# Mutations in a minibinder against an HxlR-family regulator

The target is an HxlR-family transcriptional regulator from Bacteroidota.

Target sequence: METSDKQEVNKEFTEECSKILGAVSDFLYVIGGKWKLMIIIAMARGNSRFTEIQKQVKGISARVLSSELKELEMNGFIVKKVSVGYPVIIEYELLPYSQTLEEVVNAMTKWGMQHREKIKRDMSSVSGSSKH

Starting binder sequence: SLNLSPAEREAWNEMKADMLAPLFQEYWKNNPEALNPDPPEGGDGEEAALAAKDDEADARPMPEEELKEFLKEFFDLLYDMQ

Predicted structure:
């Protein structure tokens, strides 16, 4: 029973770690795409139609834009809106969830600045301290 | 982030771009599909038809200084969305 309980706890911990790594990977995937950043900027400038966005993103093809818009929608950064009528109008809208990316980068930057100062302080301390 | 002076905001955006730009370039080096993603599978309708008639994308990595400018604009846009 104790061995079985330990296996269950270890399995649950491993599964939770896998979920966390998957979430971090999803974040890096969204940030790391060349085209995703350019598409988001084009949409923020007021371009909502596929051909408008394509025009604003230098060097993108329609094939790549279609793929990137699908990925952005799957990750919750945009929504595809289809108006029912004639003609059918398809528009893409940037969602406020994109703001969460800035908070992560702000935290990383703040930590990095604090770390640089700690390293400078520690190097000065090592220089001024000799022992043993 | 919120309620930053214009000077503080500009300084923050510069630091964020400086931190992220080399990470993006390292990511592209190790993940070439981020520069040229595979075609969408099961995509039917107008989007698929447009994709089938298209020219190739410019899949070259963005130079670091150009990337920094896009990142700074990106962060300004996110800030303005609030």
């Amino acid at each position: 029973m104790e061995t079985s309980d330990k296996q269950e706890v270890n399995k649950e911990f491993t599964e939770e770690c896998s979920k966390i790594l998957g979430a971090v990977s999803d974040f890096l995937y969204v940030i790391g795409g060349k085209w995703k950043l350019m598409i988001i900027i084009a949409m923020a400038r007021g371009n909502s139609r596929f051909t408008e966005i394509q025009k604003q993103v230098k060097g993108i093809s329609a094939r790549v834009l279609s793929s990137e818009l699908k990925e952005l929608e799957m990750n919750g950064f945009i929504v595809k809106k289809v108006s029912v009528g004639y003609p059918v109008i398809i528009e893409y809208e940037l969602l406020p969830y994109s703001q969460t990316l800035e908070e992560v980068v702000n935290a990383m930057t703040k930590w990095g600045m604090q770390h640089r100062e700690k390293i400078k302080r520690d190097m000065s301390s090592v220089s001024g301290s000799s022992k043993h | 982030s919120l309620n930053l002076s214009p000077a503080e905001r500009e300084a923050w955006n510069e630091m964020k771009a400086d931190m992220l730009a080399p990470l993006f370039q390292e990511y592209w080096k190790n993940n070439p599909e981020a520069l040229n993603p595979d075609p969408p599978e099961g995509g039917d309708g107008e989007e698929a038809a447009l994709a089938a008639k298209d020219d190739e994308a410019d899949a070259r990595p963005m130079p670091e200084e150009e990337l920094k400018e896009f990142l700074k604009e990106f962060f300004d846009l996110l800030y303005d969305m609030q």

All structures and binding outcomes described here are computed predictions, not measurements.

## Step 1: L67V + Q82M

The binder with L67V + Q82M is predicted to bind less avidly than the starting design, which remains the reference, the best design so far. Before mutation, L67 in the binder's third helix only grazes target L37, while the terminal Q82 hydrogen-bonds to target E102. Methionine cannot reproduce that side-chain bond, but the variant has no reliable modelled pose, and either mutation could be responsible.

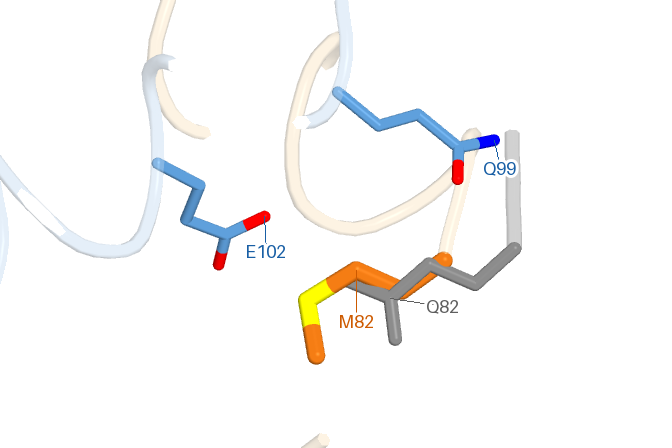
Q82M beside target Q99 and E102, with the old side chain in gray, the new one in orange and target residues in blue. The close-ups each come from a single predicted structure, whose polar contacts are dashed; only those that persist from model to model count as bonds in the text.

## Step 2: L20I + D38P

L20I + D38P is computed to be favorable for binding. In the binder's first helix, L20 rests against target V105, whereas I20 meets target M108. Binder loop residue 38 keeps its backbone hydrogen bond to target S67. Elsewhere, binder W12 loses contact with target K110, and binder K16 loses its salt bridge to target E102.

Isoleucine may fit the nonpolar surface better, and proline may stiffen a loop that binds through its backbone, but their contributions cannot be separated. Both pass into the new reference.

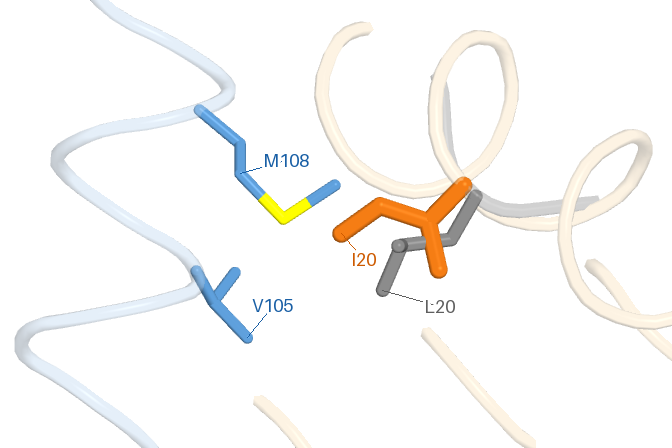
L20I with target V105 and M108.

## Step 3: P38I + E73Y

The binder bearing P38I + E73Y falls far short of the reference in the predictions, and neither mutation is kept. In the reference, P38 makes the backbone bond to target S67, and E73 in the third helix lies against target I41 and forms a salt bridge with target R45. The variant cannot be placed with confidence. A looser loop, the loss of a negative charge, or both may account for the decline.

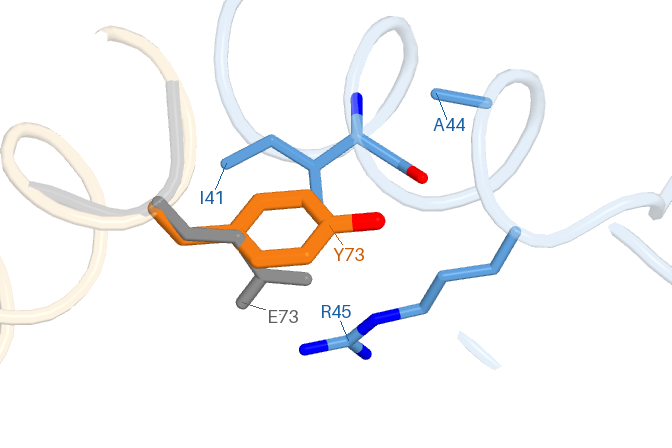
E73Y with target I41, A44 and R45, the variant superimposed on the earlier design's pose.

## Step 4: L77V

With L77V, the binder is expected to bind much more tightly, and it becomes the reference. L77, in the binder's third helix, touches target A44 and L94; valine retains the contact with A44. Meanwhile, target L37 gains binder F24 as a partner and loses binder F70.

Valine is still nonpolar but shorter than leucine, so it may let the helices settle more comfortably against the target. The contacts alone do not explain the size of the gain.

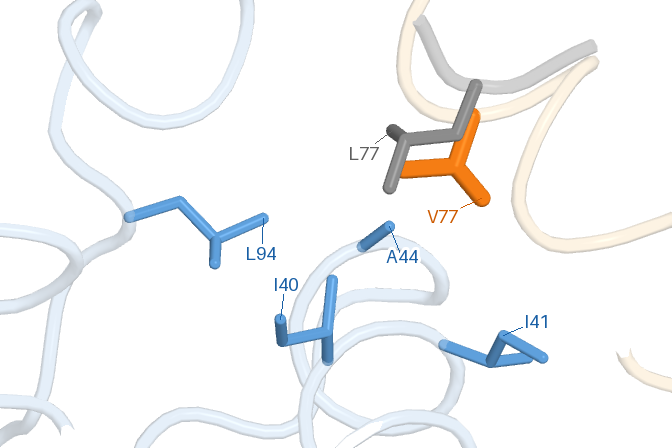
L77V with target I40, I41, A44 and L94.

## Step 5: L50D + E73D

As a result of L50D + E73D, predicted affinity decreases, and the reference stands. L50, in the binder's second helix, has a backbone hydrogen bond with target R63, but D50 makes no lasting contact. Binder D73 preserves the salt bridge to target R45 while giving up glutamate's contact with target I41, plausibly because it is one methylene shorter. The penalty could arise at either site.

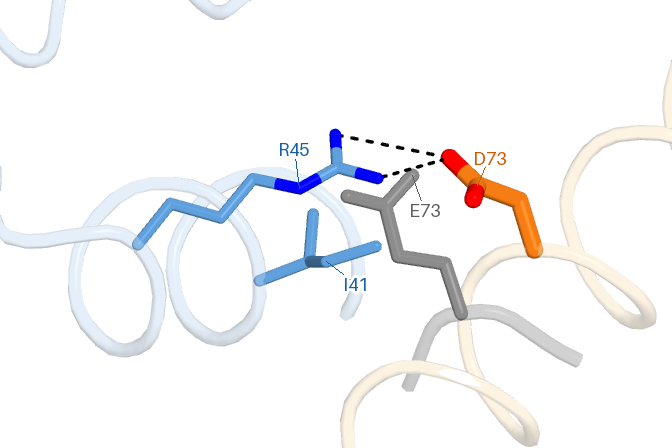
E73D with target I41 and R45.

## Step 6: D55N

The binder with D55N is predicted to bind less avidly than the reference, so D55 stays. This binder loop position only brushes target S61, whether it holds aspartate or asparagine. The mutation removes a charge with little change of shape, and the contacts offer no explanation for the result.

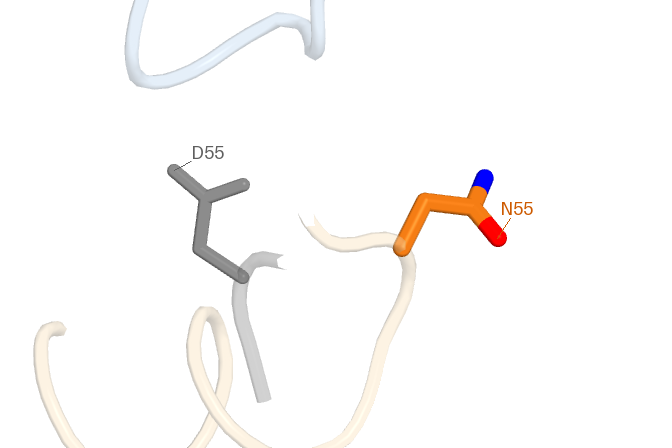
D55N, with the old binder superimposed on the new pose and no target residue near enough to draw.

## Step 7: F70V

F70V is modelled as favorable and joins the reference. In the binder's third helix, F70 lies against target M38 and I41, whereas V70 meets target L37 and M38. Nearby, binder E73 adds close packing to its salt bridge with target R45.

As at binder position 77, a smaller nonpolar side chain replaces a larger one. Together the two steps suggest that this helix seats better with less bulk at these positions.

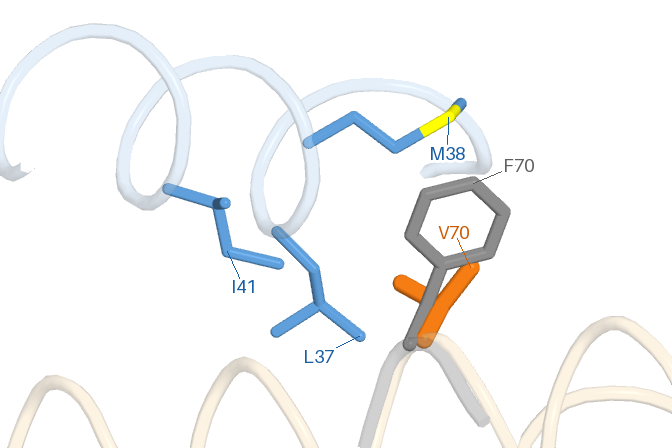
F70V with target L37, M38 and I41.

## Step 8: W28Y

The binder bearing W28Y is predicted to underperform the reference and is set aside. W28, in the binder's first helix, hydrogen-bonds to the backbone of target G32 and leans on target K34. Tyrosine touches target G33 and K34 but lacks that bond. Binder I20 also loses a contact it has with target V105 in the current reference, while binder E41 gains a backbone hydrogen bond to target K70.

An aromatic ring alone seems insufficient: the indole NH probably reaches the target carbonyl in a way that the tyrosine hydroxyl does not.

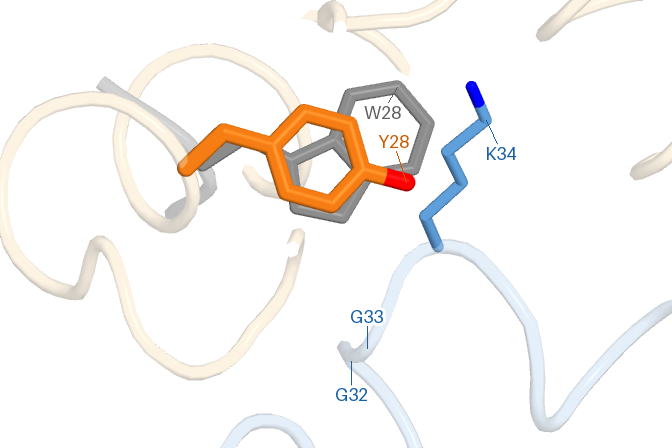
W28Y with target G32, G33 and K34.

## Step 9: E47D

With E47D, the binder is expected to bind about as tightly, and the reference keeps E47. From the binder's second helix, glutamate forms a salt bridge with target K80 and a hydrogen bond with target Y92. The shorter aspartate has neither and only skims target S66. These polar bonds may bring little net benefit, as is common where water competes for the same groups.

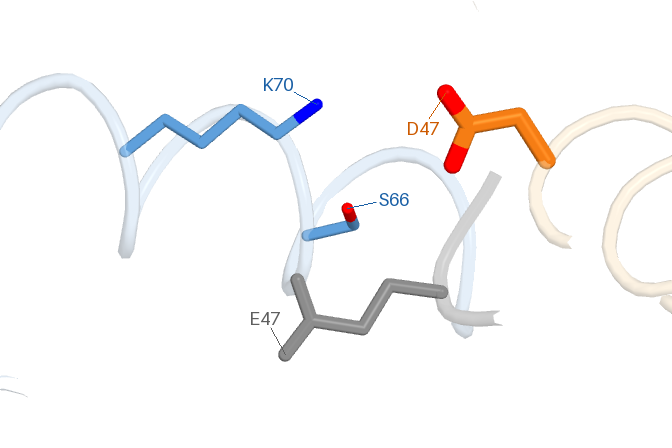
E47D with target S66 and K70, the old binder superimposed on the new pose.

## Step 10: K16A

After K16A, predicted affinity roughly holds, and the reference is unchanged. K16, in the binder's first helix, lies along target V105 and T109 and hydrogen-bonds to target N106. Alanine keeps only the T109 contact, but binder M15 gains contacts with target T109 and R116. That added packing may offset the loss, or the lysine may contribute little to begin with.

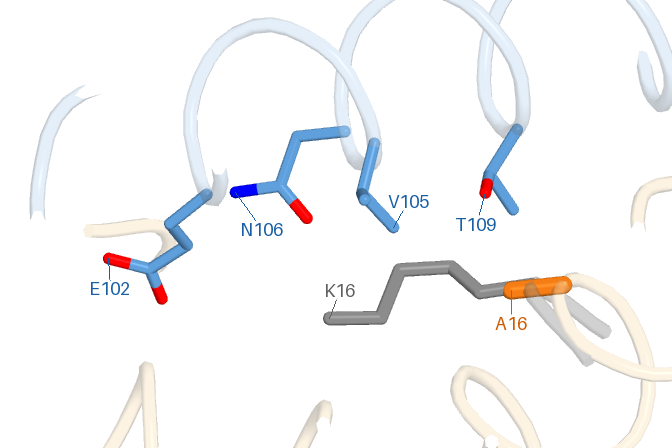
K16A with target E102, V105, N106 and T109.

## Step 11: A51Y

The binder with A51Y is predicted to bind about as avidly as the reference, which retains alanine. A51, in the binder's second helix, touches target R63, while tyrosine meets target F50 and T51 instead. The large ring is apparently accommodated, exchanging one contact surface for another without clear advantage.

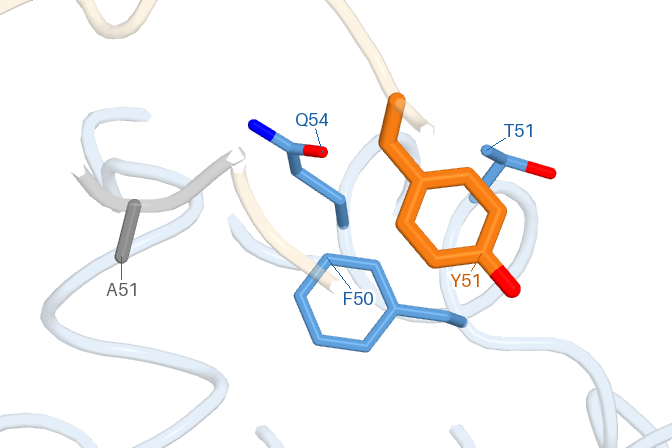
A51Y with target F50, T51 and Q54, the old binder superimposed on the new pose.

## Step 12: W28Q

W28Q is computed to be strongly unfavorable and is not carried forward. It removes the indole that bonds to the backbone of target G32 and rests on target K34, and no dependable pose emerges for the variant. Glutamine can donate a hydrogen bond but lacks a broad, rigid ring. Taken with W28Y, this suggests that the site needs both a flat surface and a precisely placed donor.

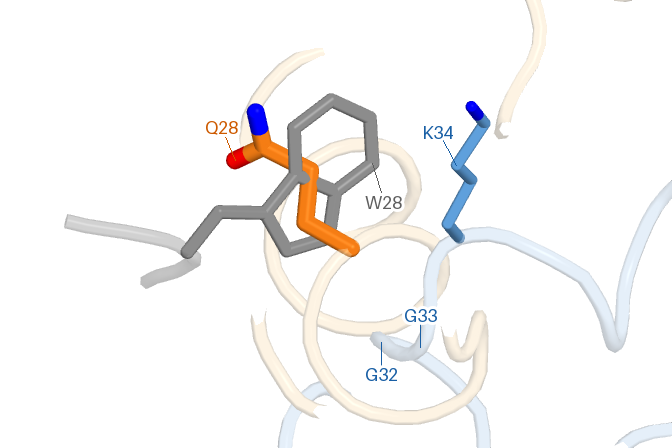
W28Q with target G32, G33 and K34, the variant superimposed on the earlier design's pose.

## Step 13: N30R

The binder bearing N30R performs like the reference in the predictions, and N30 stays. Neither side chain at this first-helix position holds a persistent contact with the target, which probably explains the tolerance. New packing elsewhere, of binder K16 against target N106 and binder Y27 against target Y29, brings no evident gain.

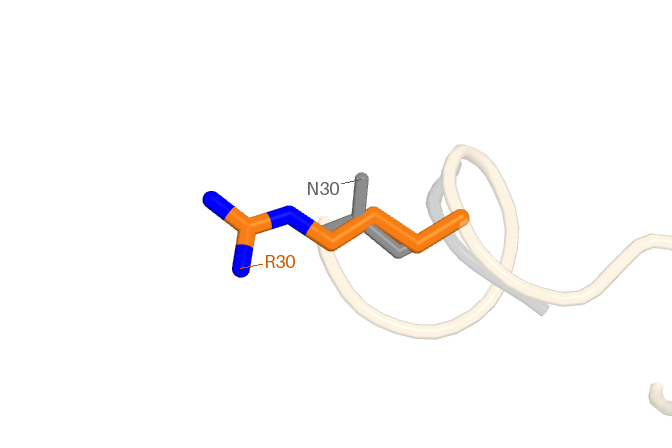
N30R, with no target residue near enough to draw.

## Step 14: W12L + L23I

With W12L + L23I, the binder is expected to bind less tightly, so the reference takes neither mutation. Both lie in the first helix. Binder W12 hydrogen-bonds to target N106 and rests on target T109; leucine, smaller and without a side-chain donor, makes no stable contact. Binder L23 only grazes target L28 and M108, whereas I23 sits against L28. Loss of the indole is the likelier cause, although neither mutation is tested alone.

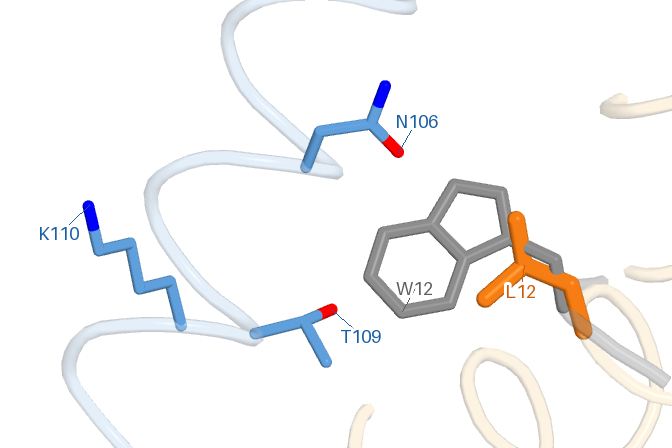
W12L with target N106, T109 and K110.

## Step 15: L78K

As a result of L78K, predicted affinity falls, and the reference keeps leucine. L78, in the binder's third helix, nestles against target L101 and E102. Lysine finds no steady partner, even though target E102 carries the opposite charge, and binder V70 loses its contact with target L37. The site appears to reward nonpolar packing more than a potential ion pair.

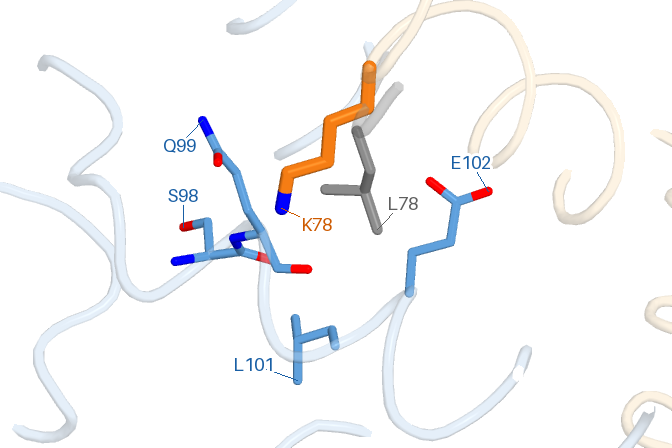
L78K with target S98, Q99, L101 and E102.

## Step 16: D55G

The binder with D55G is predicted to bind about as avidly as the reference, and the mutation is not adopted. In the current reference, loop residue D55 lies against target R63. Glycine merely brushes target S61, while binder E47 gains a hydrogen bond to target S66. Since glycine also removes the charge, charge alone is an unlikely explanation for the D55N result, although that step used an earlier reference.

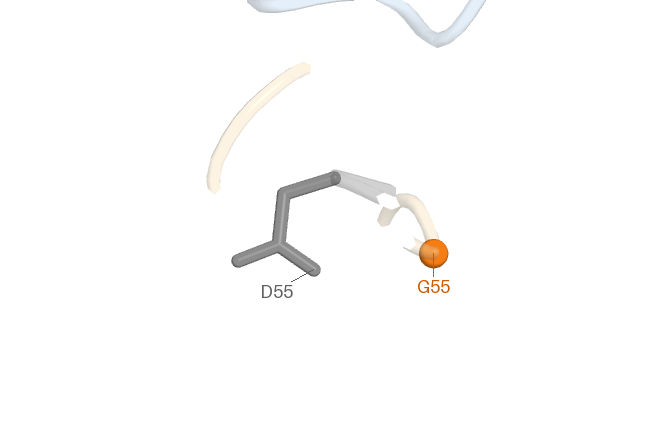
D55G, with the old binder superimposed on the new pose and no target residue near enough to draw.

## The design with L20I + D38P + F70V + L77V

The best design overall is the reference established in step 7, which is predicted to bind far better than the start.

Final binder sequence: SLNLSPAEREAWNEMKADMIAPLFQEYWKNNPEALNPPPPEGGDGEEAALAAKDDEADARPMPEEELKEVLKEFFDVLYDMQ

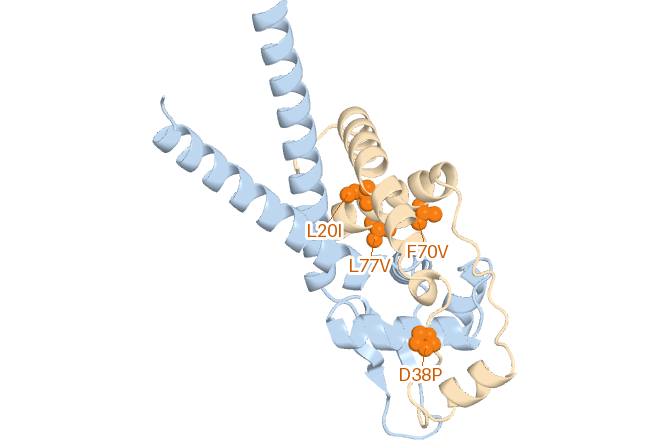
The whole final complex, with the target in pale blue, the binder in pale orange and the side chains that differ from the start as orange spheres.

## What the target wants from a binder

The predictions favor largely nonpolar faces on the binder's first and third helices, with backbone hydrogen bonds from the loops between them. In the first helix, M19, I20, F24 and Y27 cover target residues that include L28, I31, V105, M108 and T109. The clearest preference is for tryptophan at binder position 28, bonded to the backbone of target G32. Binder W12, facing target N106, is probably worth keeping too.

In the third helix, the predictions favor compact valines at 70 and 77, flanking binder F74 over target L37, M38, I41 and A44, and leucine at binder position 78 against target L101. Binder E73 reaches both I41 and R45 of the target, though its value is never isolated. The binder loops bond to target K34, W35, G59, R63 and S67, and proline at binder position 38 is favored in combination with I20.

Binder positions 16, 30, 47 and 51 tolerate the mutations tried, without predicted benefit, and position 55 accepts glycine but fares worse with asparagine. The predictions argue against tyrosine or glutamine at 28, lysine at 78, and a return to the bulkier side chains at 70 and 77.